# Nanobody design against an SH3b domain-containing protein

Target, a bacterial SH3b domain-containing protein: MNTRWFLVLLMVLIAHGAHADADGPDHWNVVGVAAGDVLNIRQEPSGTAAKIGEIPPDGTCVKNLRCVGGLTFEEFTTLSEAEQDEIKKERPRWCYIEYKGIKGWVAGRYLREGSCQQ

Starting nanobody, numbered sequentially along its chain: QVQLQESGGGLVAAGGSLRLSCAASGNISSIKFMGWYRQAPGKERELVASILSSGITTYADSVKGRFTISRDNAKNTVYLAMASLKPEDTAVYYCAAARVEYRGGRYYVDVNTIYWGQGTQVTVSS

All structures here are predictions, and every verdict on binding is computed from their interfaces rather than measured.

## CDR3 and CDR1

Q: Binder Arg99 lies against target Glu113 and forms a salt bridge with it. What does Arg99→Tyr do?

A: It is predicted to stabilize the complex and becomes the reference, the design that later rounds build on. Tyr99 hydrogen-bonds to target Glu113 and also covers Gly24 and Pro25. The ring's broader packing probably outweighs the lost charge pair.

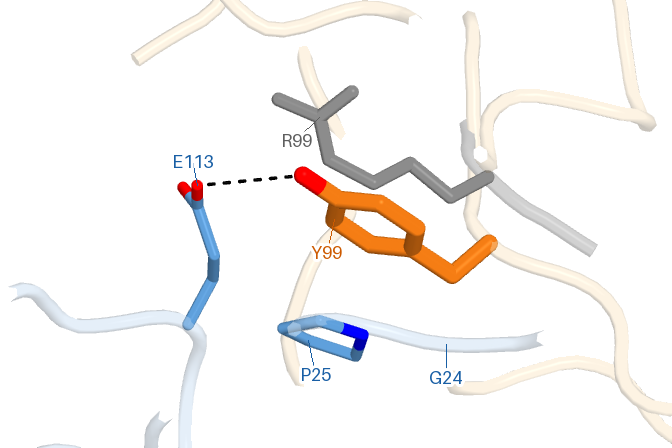
Arg99→Tyr, with the old side chain gray, the new one orange, and target Gly24, Pro25 and Glu113 blue. These views use one predicted model apiece and draw its polar contacts as dashes; a bond that most other predictions lack is treated as absent in the text.

Q: Binder Val100 only grazes target Asp23 and Gly24. How does Val100→Thr fare?

A: Predicted stability is about the same, so the reference stays. Thr100 hydrogen-bonds to target Gly24 backbone to backbone, but its side chain seems to add little.

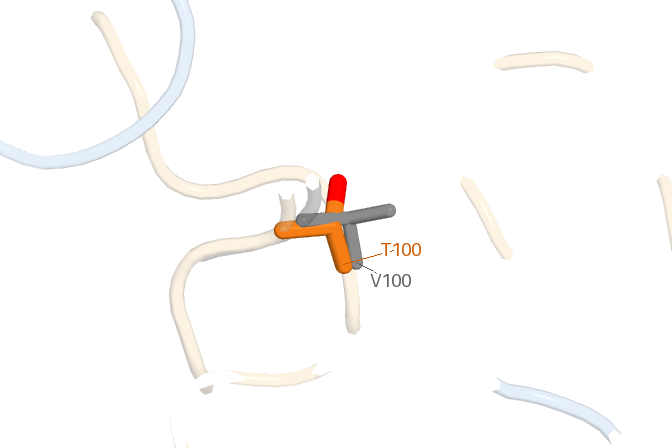
Val100→Thr, with no target residue near enough to draw.

Q: Binder Val109 touches target Phe73 and Phe76 and pairs backbones with Leu71. Binder Asp110 meets target Trp28 and salt-bridges Arg93. What about Val109→Ser with Asp110→Lys?

A: Strong destabilization is predicted, and the binder shifts. Ser109 loses target Phe73, while Lys110 trades the salt bridge for hydrogen bonds involving backbone. Reduced hydrophobic packing and charge reversal beside an arginine could both contribute.

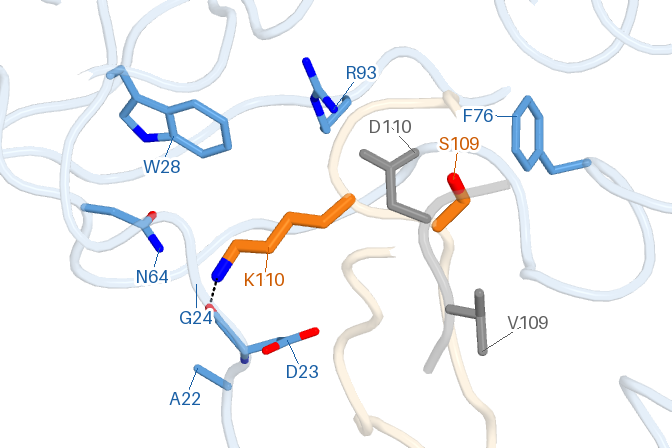
Val109→Ser and Asp110→Lys near target Asp23, Trp28, Phe76 and Arg93.

Q: Binder Phe33 rests on target Phe73 and Phe76, while binder Val100 skims target Asp23 and Gly24. What follows Phe33→Tyr with Val100→Ala?

A: The pair is predicted to stabilize the complex, and both join the reference. Tyr33 keeps the aromatic contacts and reaches target Thr77, while Ala100 remains peripheral. The added reach may help, though neither mutation is tested alone.

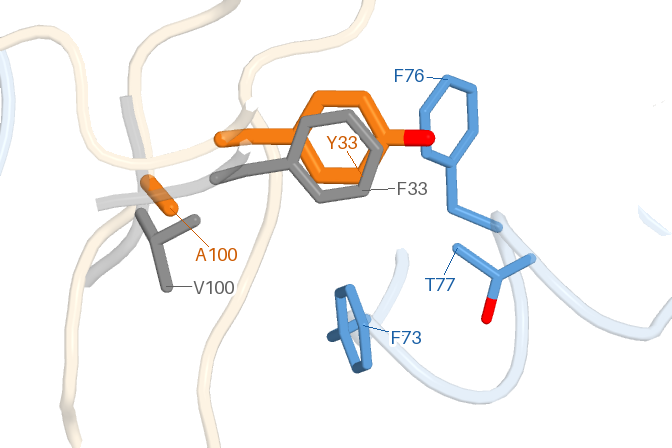
Phe33→Tyr and Val100→Ala with target Phe73, Phe76 and Thr77.

Q: Binder Tyr33 contacts target Phe73, Phe76 and Thr77, and binder Tyr108 lines target Gly69, Gly70 and Thr72. What do Tyr33→His and Tyr108→Arg do?

A: They are predicted to destabilize the complex severely. No reliable binding arrangement emerges, so blaming lost tyrosine packing is only a guess.

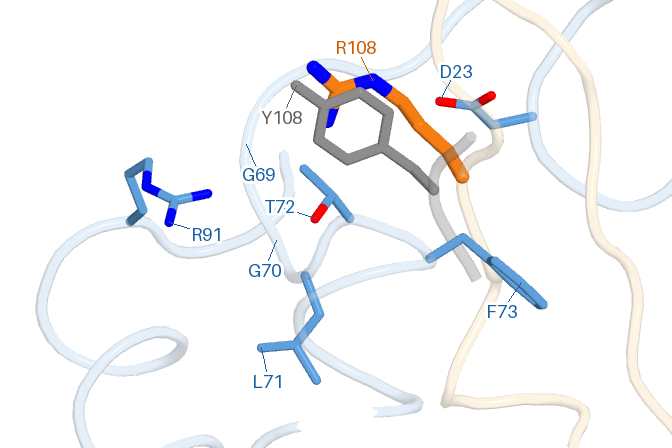
Tyr108→Arg near target Gly69, Gly70, Leu71 and Thr72.

Q: Binder Tyr99 covers target Gly24, Pro25 and Glu113. How does Tyr99→Gln compare?

A: This round brings a large predicted destabilization. Gln99 still touches target Pro25 and Glu113, bonding to the latter's backbone, but misses Gly24. A flexible amide apparently cannot replace the ring's flat surface.

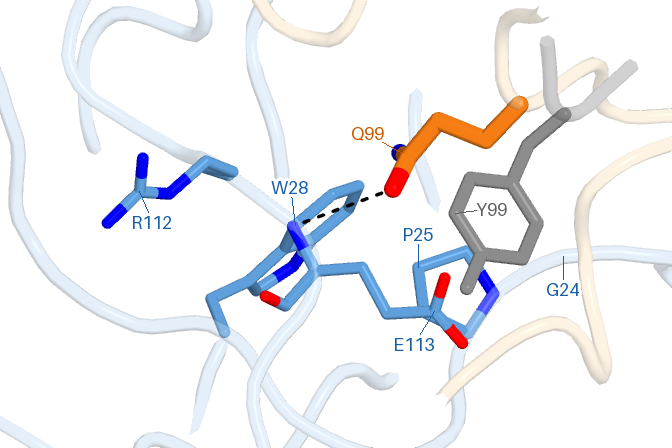
Tyr99→Gln with target Gly24, Pro25 and Glu113.

Q: Binder Val111 touches target Leu71 and Phe76. Binder Thr113 meets target Arg112 and Glu113, bonding to the latter's backbone. What comes of Val111→Thr with Thr113→Asn?

A: Together they are predicted to stabilize the complex, and both are carried forward. Thr111 keeps target Phe76, while Asn113 touches target Arg112 and hydrogen-bonds to the backbones of Leu111 and Glu113. Binder Glu101 also gains a salt bridge to target Arg93. These polar links may explain the gain, which belongs to the pair.

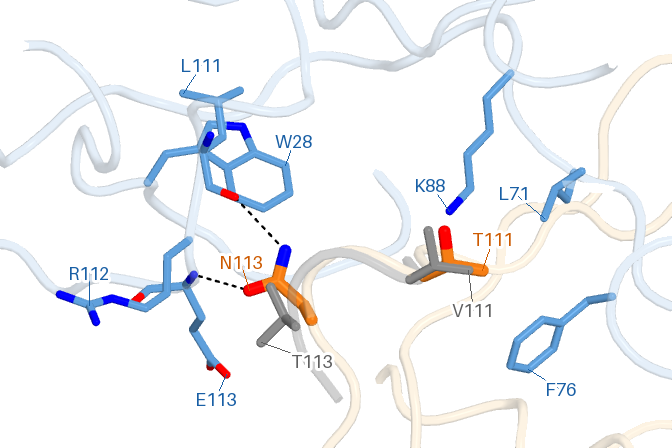
Val111→Thr and Thr113→Asn among target Phe76, Leu111, Arg112 and Glu113.

Q: Binder Tyr99 contacts target Gly24, Pro25 and Glu113, and binder Tyr108 now lies on target Leu71 and Thr72. What happens with Tyr99→Leu and Tyr108→Gly?

A: The complex is predicted to be greatly destabilized, and the binder cannot be placed with confidence. Removing two rings plausibly costs packing, and glycine may loosen the loop.

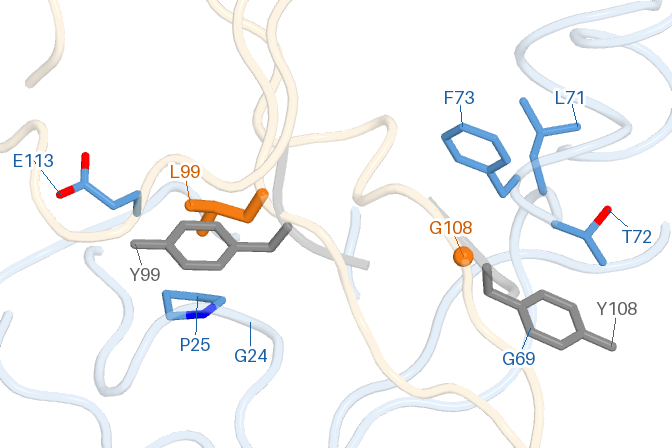
Tyr99→Leu and Tyr108→Gly with target Gly24, Pro25, Leu71, Thr72 and Glu113.

## CDR2 and the target helix

Q: Binder Thr58 touches target Phe73 and Thr77, hydrogen-bonding to the latter. What does Thr58→Ser change?

A: Predicted stability holds level, and the reference keeps threonine. Ser58 makes the same contacts, suggesting that the methyl group is dispensable.

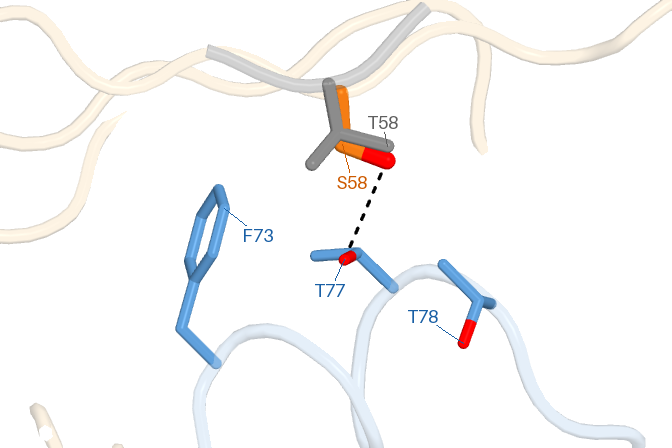
Thr58→Ser beside target Phe73, Thr77 and Thr78.

Q: Binder Ser50 and Leu52 both sit against target Phe73. How do Ser50→Ile and Leu52→Ile fare?

A: They are predicted to destabilize the complex sharply. Both isoleucines touch target Phe73, and Ile50 adds target Thr77. However, binder Ile56 and Thr58 lose the former and binder Tyr33 the latter, so the branched side chains may crowd out their neighbors.

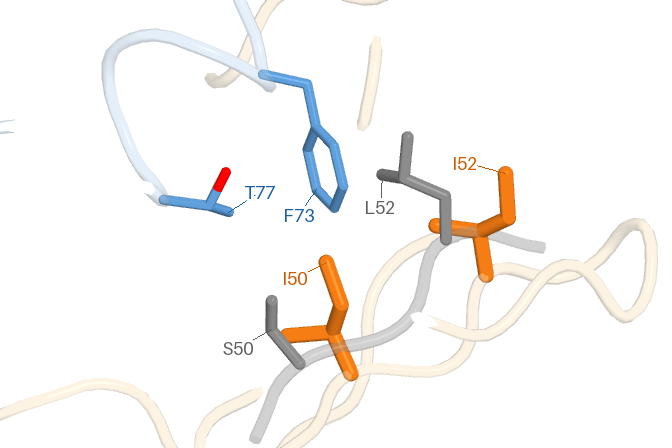
Ser50→Ile and Leu52→Ile with target Phe73 and Thr77.

## Contacts across CDR3 and CDR2

Q: Binder Arg103 bonds to the backbones of target Cys67 and Gly69, touches Val68 and sits near the like-charged Arg93. Binder Asn112 bonds to target Gly108's backbone. What about Arg103→Tyr with Asn112→Asp?

A: The prediction is essentially unchanged, and neither is kept. Tyr103 retains target Val68 and Gly69. Asp112 gains a salt bridge to target Arg93 as binder Glu101 loses its own, perhaps an even trade.

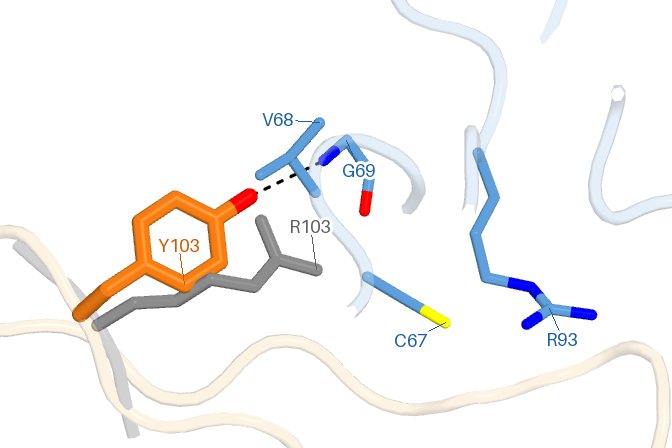
Arg103→Tyr with target Cys67, Val68, Gly69 and Arg93.

Q: Binder Tyr99 spans target Gly24, Pro25 and Glu113, while binder Asn112 bonds to target Gly108. What results from Tyr99→Leu with Asn112→Gly?

A: This pair is predicted to destabilize the complex. Leu99 touches target Pro25 and Trp28 but loses Gly24 and Glu113, and Gly112 makes no lasting contact. Either mutation could be responsible.

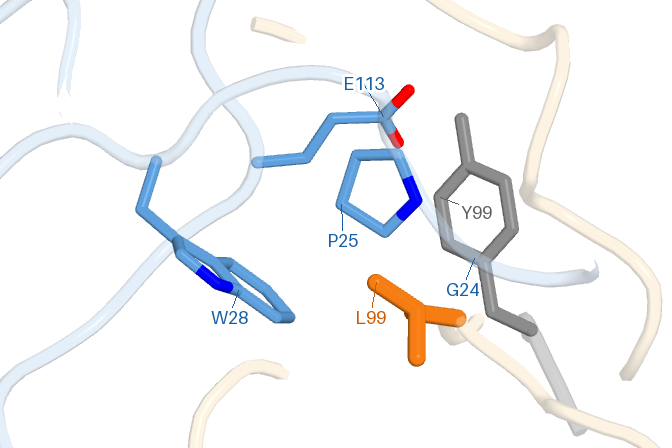
Tyr99→Leu near target Gly24, Pro25, Trp28 and Glu113.

Q: Binder Arg103 runs along target Cys67, Val68 and Gly69, near Arg93. What does Arg103→Tyr do alone?

A: It leaves predicted stability much as it was, so arginine stays. Tyr103 keeps target Val68 and Gly69, and relief of charge repulsion may offset the lost bond to Cys67.

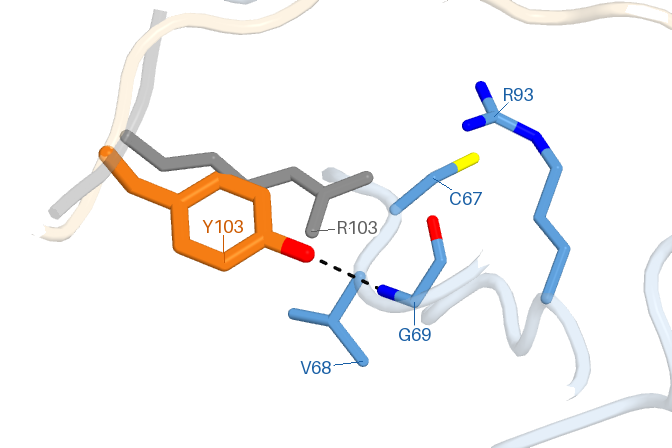
Arg103→Tyr beside target Cys67, Val68, Gly69 and Arg93.

Q: Binder Ile56 touches target Phe73, and binder Asn112 bonds to target Gly108. How do Ile56→Trp and Asn112→Trp compare?

A: Neither stabilization nor destabilization is predicted, and the reference stands. Trp56 still meets target Phe73, while Trp112 leans on target Arg93 and Arg109. Both sites seem to have room for bulk without needing it.

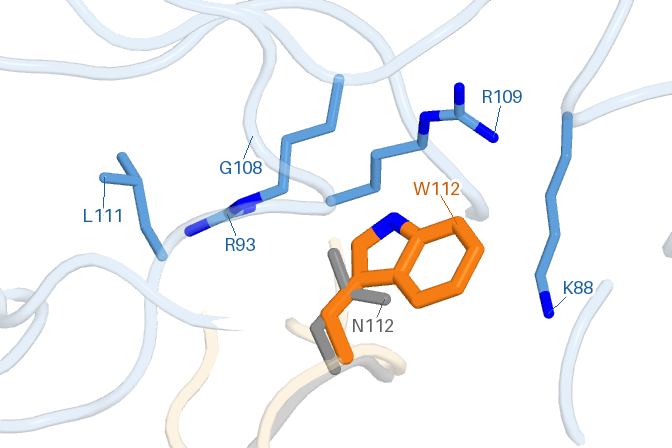
Asn112→Trp near target Arg93, Gly108 and Arg109.

Q: Binder Thr58 touches target Phe73 and hydrogen-bonds to Thr77. Binder Tyr99 covers target Gly24 and Pro25 and hydrogen-bonds to Glu113. What follows Thr58→Leu with Tyr99→Thr?

A: Heavy destabilization is predicted. Leu58 touches only target Thr77, and Thr99 only target Glu113. Losing both hydrogen bonds and much of the packing is the likely cause.

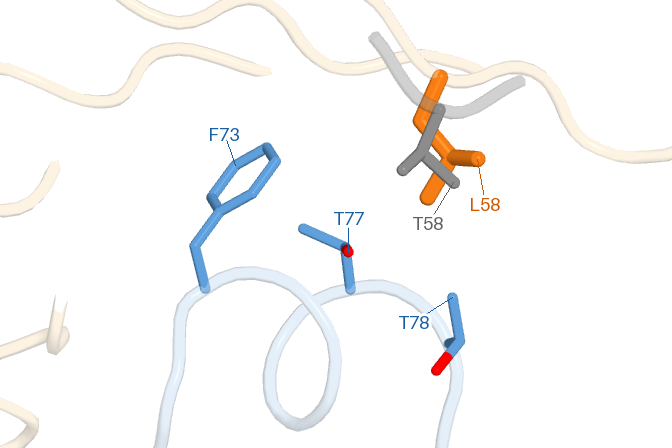
Thr58→Leu with target Phe73, Thr77 and Thr78.

Q: Binder Tyr108 rests on target Leu71 and Thr72, and binder Asp110 salt-bridges target Arg93. What do Tyr108→Pro and Asp110→Gly do?

A: They are predicted to destabilize the complex greatly, leaving no trustworthy model of the contacts. Besides removing a ring and a charge, they may distort the stretch that pairs with the target's backbone.

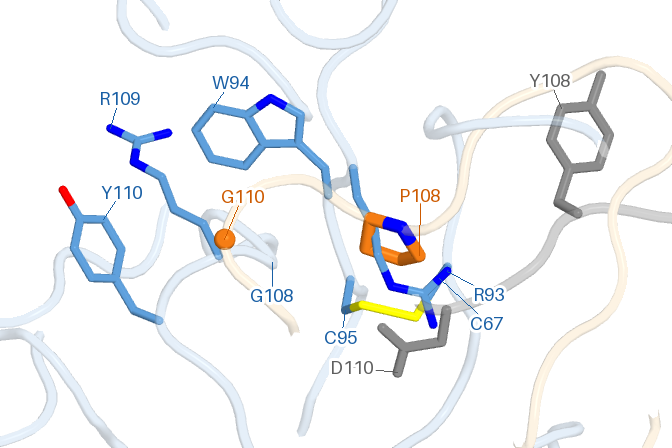
Tyr108→Pro and Asp110→Gly, overlaid on the reference pose near target Cys67, Arg93 and Arg109.

Q: Binder Glu101 touches target Asp23 and salt-bridges Arg93, while binder Ile114 meets target Phe76. What about Glu101→Leu with Ile114→Leu?

A: The mutations are predicted to destabilize the complex. Leu114 keeps target Phe76, and Leu101 touches target Asp23 and Cys67 but cannot form the salt bridge. Binder Arg103 also loses target Cys67, Val68 and Gly69, which may add to the cost.

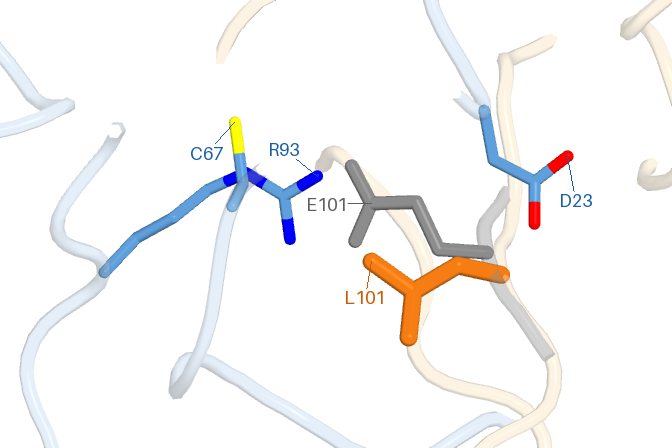
Glu101→Leu with target Asp23, Cys67 and Arg93.

## The whole interface

The best design carries Phe33→Tyr, Arg99→Tyr, Val100→Ala, Val111→Thr and Thr113→Asn. Its complex is modelled confidently and predicted to be far more stable than the starting one.

Final nanobody: QVQLQESGGGLVAAGGSLRLSCAASGNISSIKYMGWYRQAPGKERELVASILSSGITTYADSVKGRFTISRDNAKNTVYLAMASLKPEDTAVYYCAAAYAEYRGGRYYVDTNNIYWGQGTQVTVSS

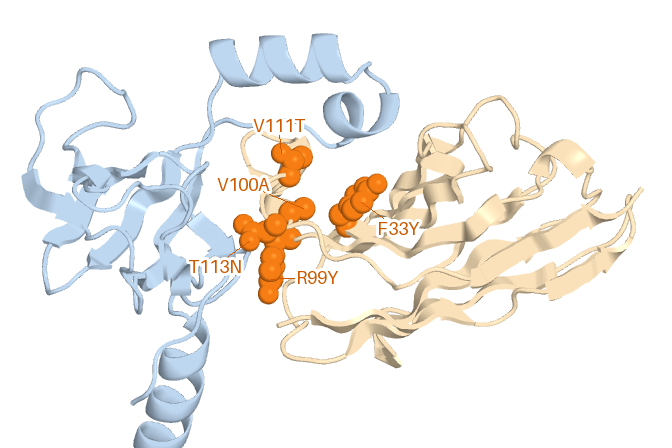
The final complex, with the target pale blue, the binder pale orange and side chains changed from the start as orange spheres.

The predictions most clearly favor tyrosine at binder position 99, with a ring over target Gly24 and Pro25 and a hydrogen bond to Glu113. Around target Phe73, Phe76 and Thr77, they favor aromatic and hydrophobic cover from binder Tyr33, Leu52, Val109 and Ile114, with small hydroxyl side chains at 50 and 58.

In the favored CDR3, Tyr107 and Val109 pair with the target's backbone, with Tyr108 lying alongside. Acidic binder residues at 101 and 110 face target Arg93, and binder Asn113 hydrogen-bonds to a target strand. Much of this rests on paired mutations, so individual contributions are uncertain.

Binder positions 56, 100, 103 and 112 appear more tolerant. The predictions disfavor removing the tyrosines at 33, 99 or 108, crowding CDR2 near position 50, giving up the acids beside target Arg93, and putting glycine or proline into binder positions 108 and 110.